# Minibinder substitutions against a DUF1850 domain protein

The target is a DUF1850 domain-containing protein from Halalkalibacter.

Target sequence: MAFWRCLFIYPPHLAVNRYVTATDYLQLYDQTEGKVIWESPIIAEETFYHEYTHSVALTPVREYYKMNTEGNMVATESWVQSFGAGVPYERKDKLLYIDGFYVIEEEREVEALTIMPSSLFPHSFYFKENTVDLTTYEGHKLHIRIVRQ

Starting minibinder: MSKEELEEILEELRELMILWEEKGGSYDLEKAPEDVTNEELKEYIIEEMGIKTFEEYVERIKQ

All structures and outcomes here were predicted computationally, and none has been tested by experiment.

## The first helix and the loop after it

The first mutant, S26K, was computed to be unfavorable. Binder S26, in the loop after the first helix, had made a backbone-to-backbone hydrogen bond with target G86. With lysine there, the binder could not be placed reliably. Lysine has the same backbone groups, so that bond alone did not explain the result.

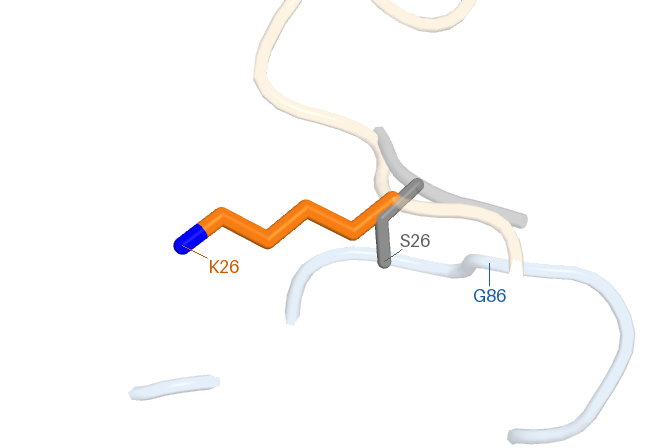
S26K beside target G86, with the old side chain in gray, the new one in orange and target residues in blue. Only one of the repeated predictions is pictured each time, with dashes for its possible hydrogen bonds; the description keeps to bonds found in a majority of the models.

E12K/W20Y was expected to reduce affinity sharply. Both positions lie on the first helix: E12 had hydrogen-bonded to target S118, while W20 had rested against target Y52, H54, G86, V87 and P88 and bonded to the G86 backbone. The mutant reversed one charge and shrank an aromatic ring system, and its binding mode was uncertain. The effects of the two substitutions could not be separated.

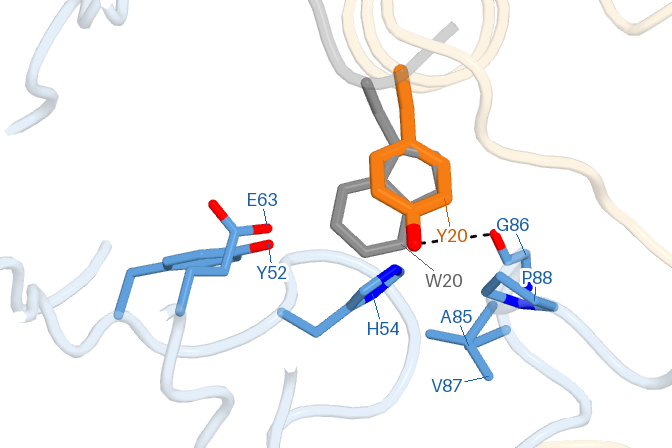
W20Y among target Y52, H54, E63 and A85 to P88.

E15K, on the same helix, was also expected to reduce affinity. The glutamate had lain against target M116, and the lysine mutant gave no dependable complex. Either side chain could offer methionine an aliphatic stem, so the charge reversal may have been the difficulty.

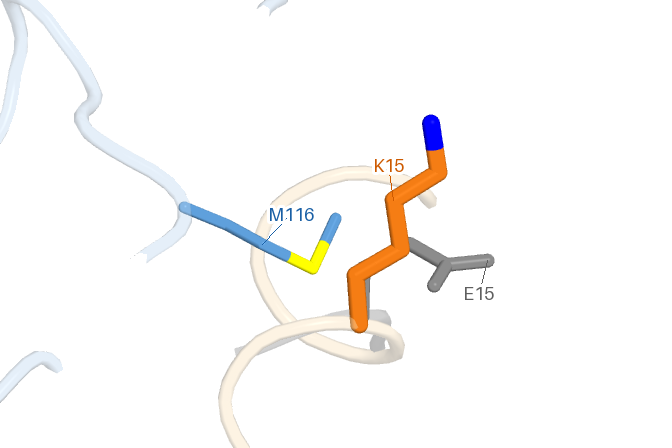
E15K next to target M116.

For L19N/K23R, the computed effect was unfavorable. Binder L19 had packed against target T114, and K23, near the end of the helix, had formed a hydrogen bond with target Y52 and a salt bridge with E63. The pair made one site polar and kept the other positive, but left the docking unresolved and neither substitution individually accountable.

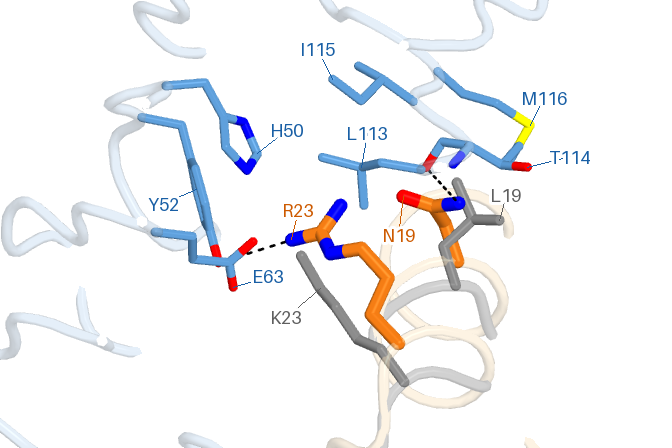
L19N/K23R with target H50, Y52, E63 and L113 to M116.

## The second and third helices

R60E was computed to be unfavorable. This third-helix position only grazed target L58, whether it held arginine or glutamate. Elsewhere, binder W20 gained a hydrogen bond to the backbone of target A85, so the contacts offered no clear reason for the decline.

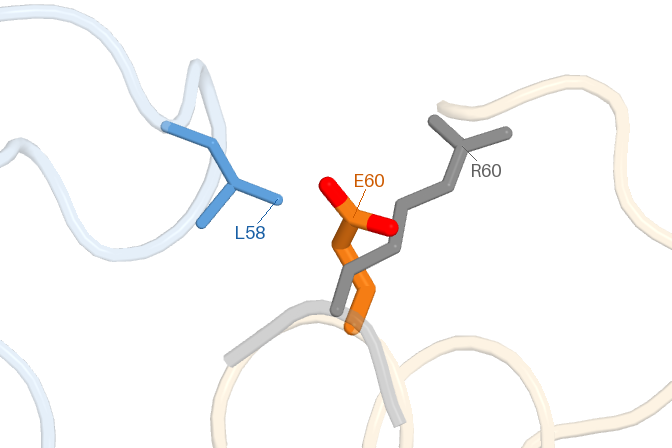
R60E near target L58.

E48K/R60Q was expected to reduce affinity considerably. Binder E48, on the second helix, had been at the fringe of target V56, G84 and A85, and R60 was similarly peripheral. Nevertheless, the mutant had no well-defined position on the target. Such slight contacts did not account for so large a loss.

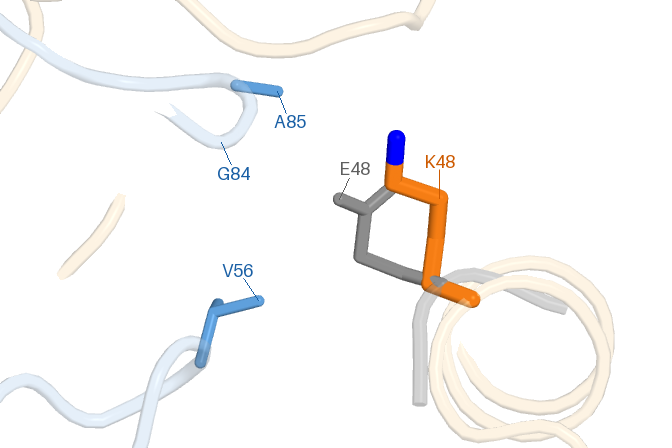
E48K superposed on the parent pose, with target V56, G84 and A85.

Y57L proved strongly unfavorable in the calculation. From the third helix, binder Y57 had hydrogen-bonded to the backbone of target S55. A leucine side chain cannot make that bond, and the mutant could not be docked with confidence. This suggested that the site needed a polar group, an aromatic ring or both. The starting design remained the parent sequence.

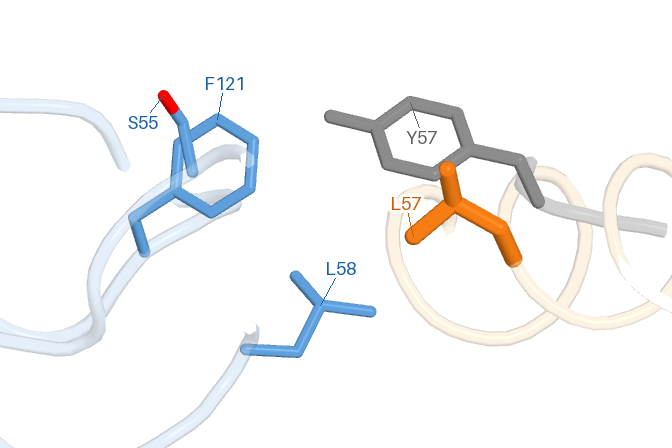
Y57L superposed on the parent pose, with target S55, L58 and F121.

## The strands around target Y52 and E63

W20Y/K23R was expected to enhance affinity greatly, and it became the parent sequence. Binder Y20 kept the packing against target Y52 and H54 and the bond to the G86 backbone, while giving up the tryptophan's packing on G86 to P88. R23 retained the lysine's links to target Y52 and E63, added packing against H50 and I115, and hydrogen-bonded to the T114 backbone and, through its own backbone, to R108. Binder E15 also gained a salt bridge with target K141.

The broad guanidinium group of arginine can serve several partners at once, which may have suited this polar patch. Neither substitution was tested alone, however, and each had already appeared in an unfavorable pair, so the gain belonged to the combination.

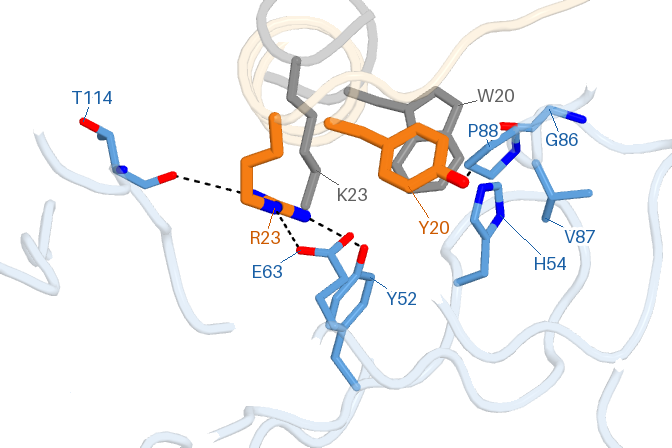
W20Y/K23R with target Y52, H54, E63, G86 to P88 and T114.

In this new background, R23G was computed to be highly unfavorable. Glycine kept only the backbone hydrogen bond to target R108, and every side-chain interaction disappeared, including the E63 salt bridge. Binder E15 also lost its packing against target K141, and a new bond from binder E48 to the target A85 backbone did not compensate. The arginine side chain appeared to be a major anchor.

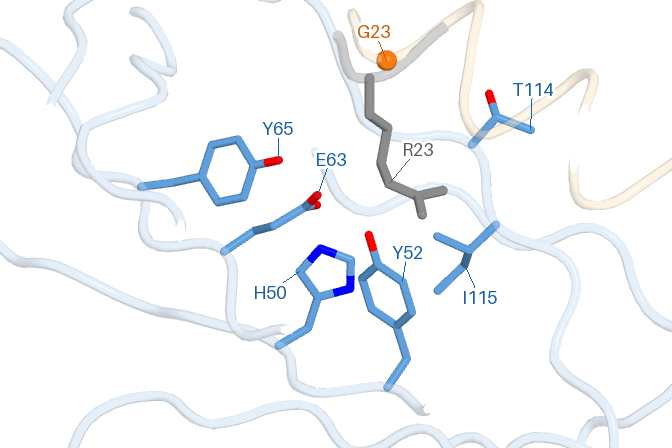
R23G facing target H50, Y52, E63, Y65, T114 and I115.

## The third helix opposite target S55 to L58

Y57H was computed to be favorable and was carried into the parent sequence. Histidine preserved the hydrogen bond to the backbone of target S55 and also packed against V56 and L58. Elsewhere, binder E12 gained contact with target L120, and binder L16 with target S55 and S118. Some packing was lost, between binder L13, R23 and I45 and target S55, Y52 and V56, respectively. A smaller ring that could still hydrogen-bond probably fitted this loop more closely, whereas leucine had offered neither ring nor bond.

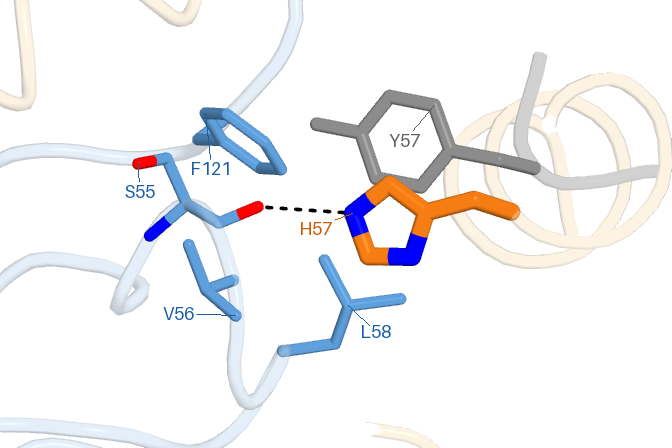
Y57H with target S55, V56, L58 and F121.

R23W/I61F was expected to reduce affinity steeply. Tryptophan removed the charge that had paired with target E63, while phenylalanine enlarged a third-helix residue that had nestled against target L58, L120 and F121. No reliable arrangement of the two proteins emerged. The loss of arginine might have been sufficient, so the tolerance of position 61 remained unknown.

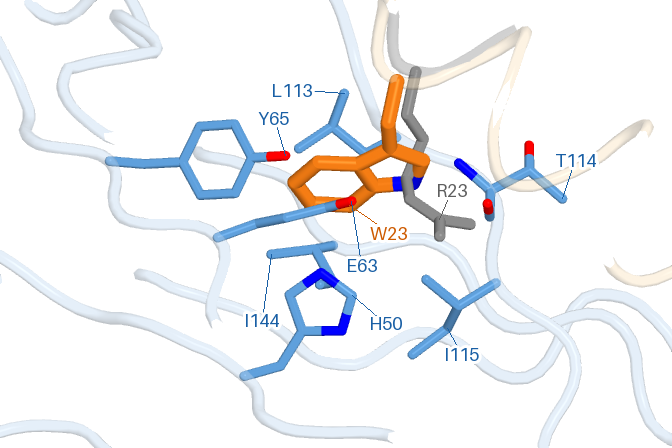
R23W superposed on the parent pose, with target H50, E63, Y65, L113 to I115 and I144.

## Along the first helix

The calculation found E15N strongly unfavorable. In the parent sequence, binder E15 packed against target M116 and K141 and formed a salt bridge with the latter. Asparagine is shorter and neutral, and it left the binder's placement in doubt. Together with E15K, this suggested a preference for a long acidic side chain.

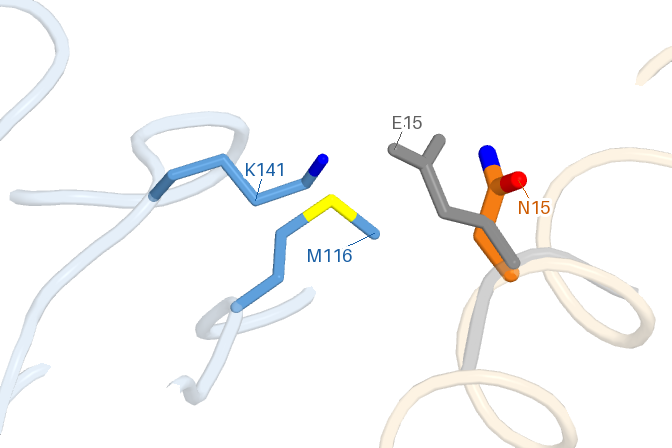
E15N superposed on the parent pose, with target M116 and K141.

L19N/S26I was expected to leave affinity essentially unchanged, and it was not retained. Binder L19 had packed against target T114, I115, M116 and K141. Asparagine kept the M116 contact and hydrogen-bonded to the T114 backbone, while binder R23 lost its own bond to that backbone. In the loop, S26 had only brushed target A85 and G86, whereas I26 packed against P88.

Elsewhere, binder L16 lost contact with target M116, and binder R23 and I45 regained their packing on target Y52 and V56. Gains and losses may simply have cancelled.

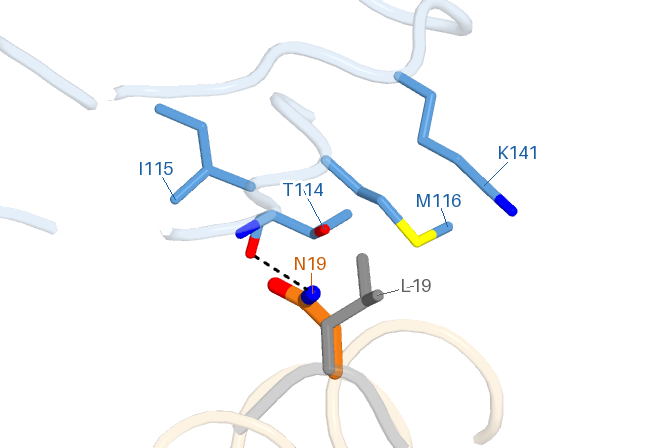
L19N beside target T114, I115, M116 and K141.

A large reduction in affinity was expected for E12T. Binder E12 had hydrogen-bonded to target S118 and the S119 backbone while lying against L120. The threonine mutant yielded no trustworthy pose. Threonine is short and poorly suited to helices, and its hydroxyl probably could not replace the carboxylate at this loop. The earlier mutant containing E12K had also lacked that acceptor.

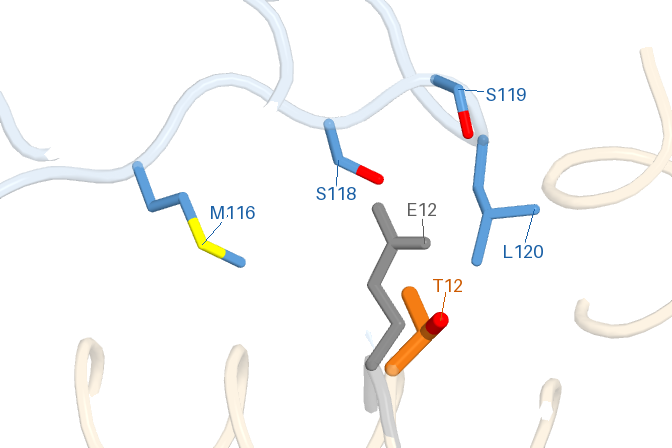
E12T superposed on the parent pose, with target M116, S118, S119 and L120.

R23V was likewise computed to be very unfavorable, and its mode of binding was unclear. Valine has neither the reach nor the polar groups that let arginine engage target Y52, E63 and the T114 backbone. As with glycine, the loss of that network was the likely cause.

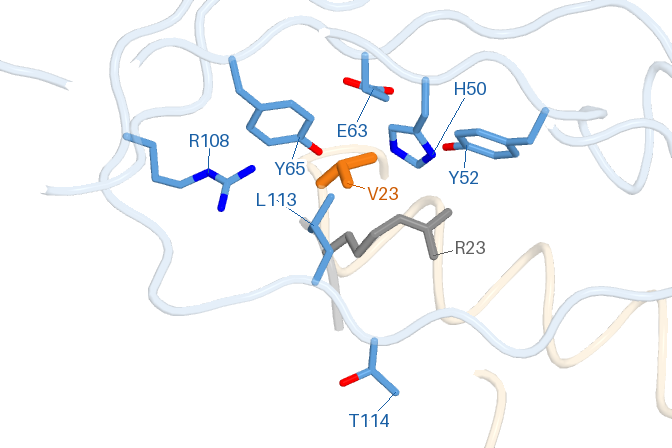
R23V among target H50, Y52, E63, Y65, R108, L113 and T114.

L13I was expected to enhance affinity, and it joined the parent sequence. Leucine had packed against target F121, and isoleucine kept this contact while also reaching S55. Binder R23 and M49 gained packing on target Y52 and L58, respectively, while binder E12, L16 and L19 lost packing on target L120, S118 and I115. Moving the branch nearer the backbone may have improved the local fit without sacrificing hydrophobicity, although the contact changes were mixed.

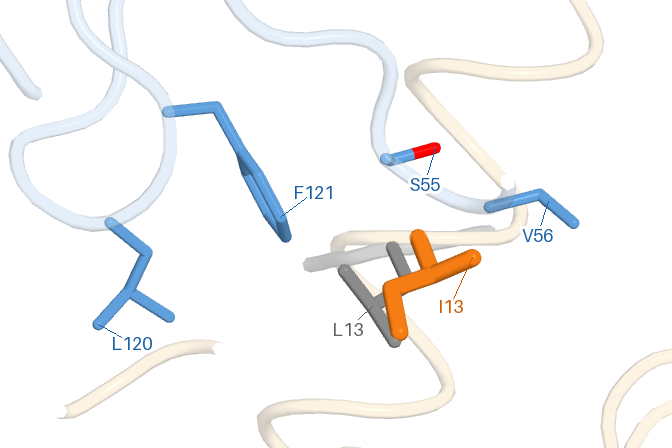
L13I with target S55, V56, L120 and F121.

R23H/G24L was computed to be markedly unfavorable. Histidine, shorter and mostly neutral, replaced the arginine that had contacted target H50, Y52 and E63. Leucine replaced a loop glycine that had only skimmed target R108. The resulting complex was too uncertain to interpret. Either a lost salt bridge or a constrained turn at the end of the helix could have contributed.

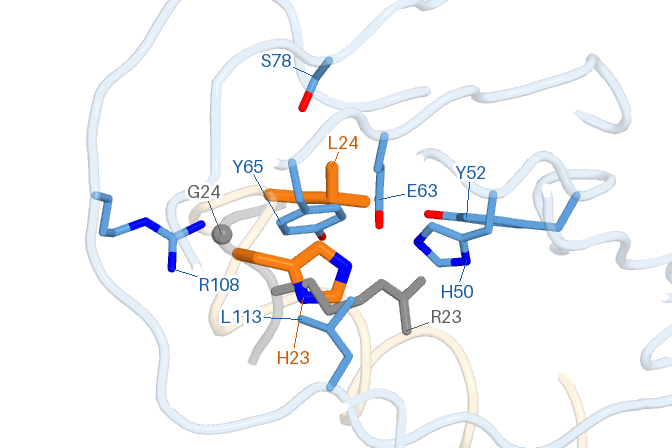
R23H/G24L superposed on the parent pose, with target H50, Y52, E63, Y65, S78, R108 and L113.

## The complete interface

The best design carried L13I/W20Y/K23R/Y57H. Its interface was modelled with confidence, and its predicted affinity was far better than that of the starting design.

Final sequence: MSKEELEEILEEIRELMILYEERGGSYDLEKAPEDVTNEELKEYIIEEMGIKTFEEHVERIKQ

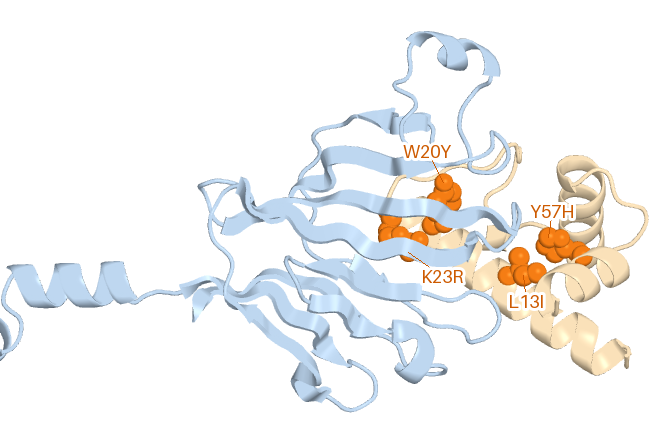
The final complex, with the target in pale blue, the binder in pale orange and the side chains that differ from the start as orange spheres.

## What the target wants from a binder

The predictions favored a long, positively charged side chain at binder position 23, facing target H50, Y52 and E63. The preferred combination was arginine there with tyrosine at 20, whose ring packed against target Y52 and H54 and whose backbone partner on the target, in the final model, was A85. They also favored glutamate at binder positions 12 and 15, the first bonding to target S118 and the second lying against M116. The salt bridge from E15 to target K141 appeared in only some models.

At the target's S55 to L58 segment, the calculations preferred a compact, hydrogen-bonding ring at binder position 57, with histidine ahead of tyrosine and leucine far behind tyrosine. Isoleucine was favored over leucine at binder position 13. With binder L16 and I61, it formed a hydrophobic cluster around target F121, although those two residues were never varied alone. Binder positions 19 and 26 tolerated a joint change to asparagine and isoleucine, without benefit.

The predictions argued against short or uncharged residues at binder position 23, shortening or reversing the acidic side chains at 12 and 15, and a purely aliphatic residue at 57. They also disfavored S26K and R60E in the starting design, so even positions with little side-chain contact could not be assumed free to change.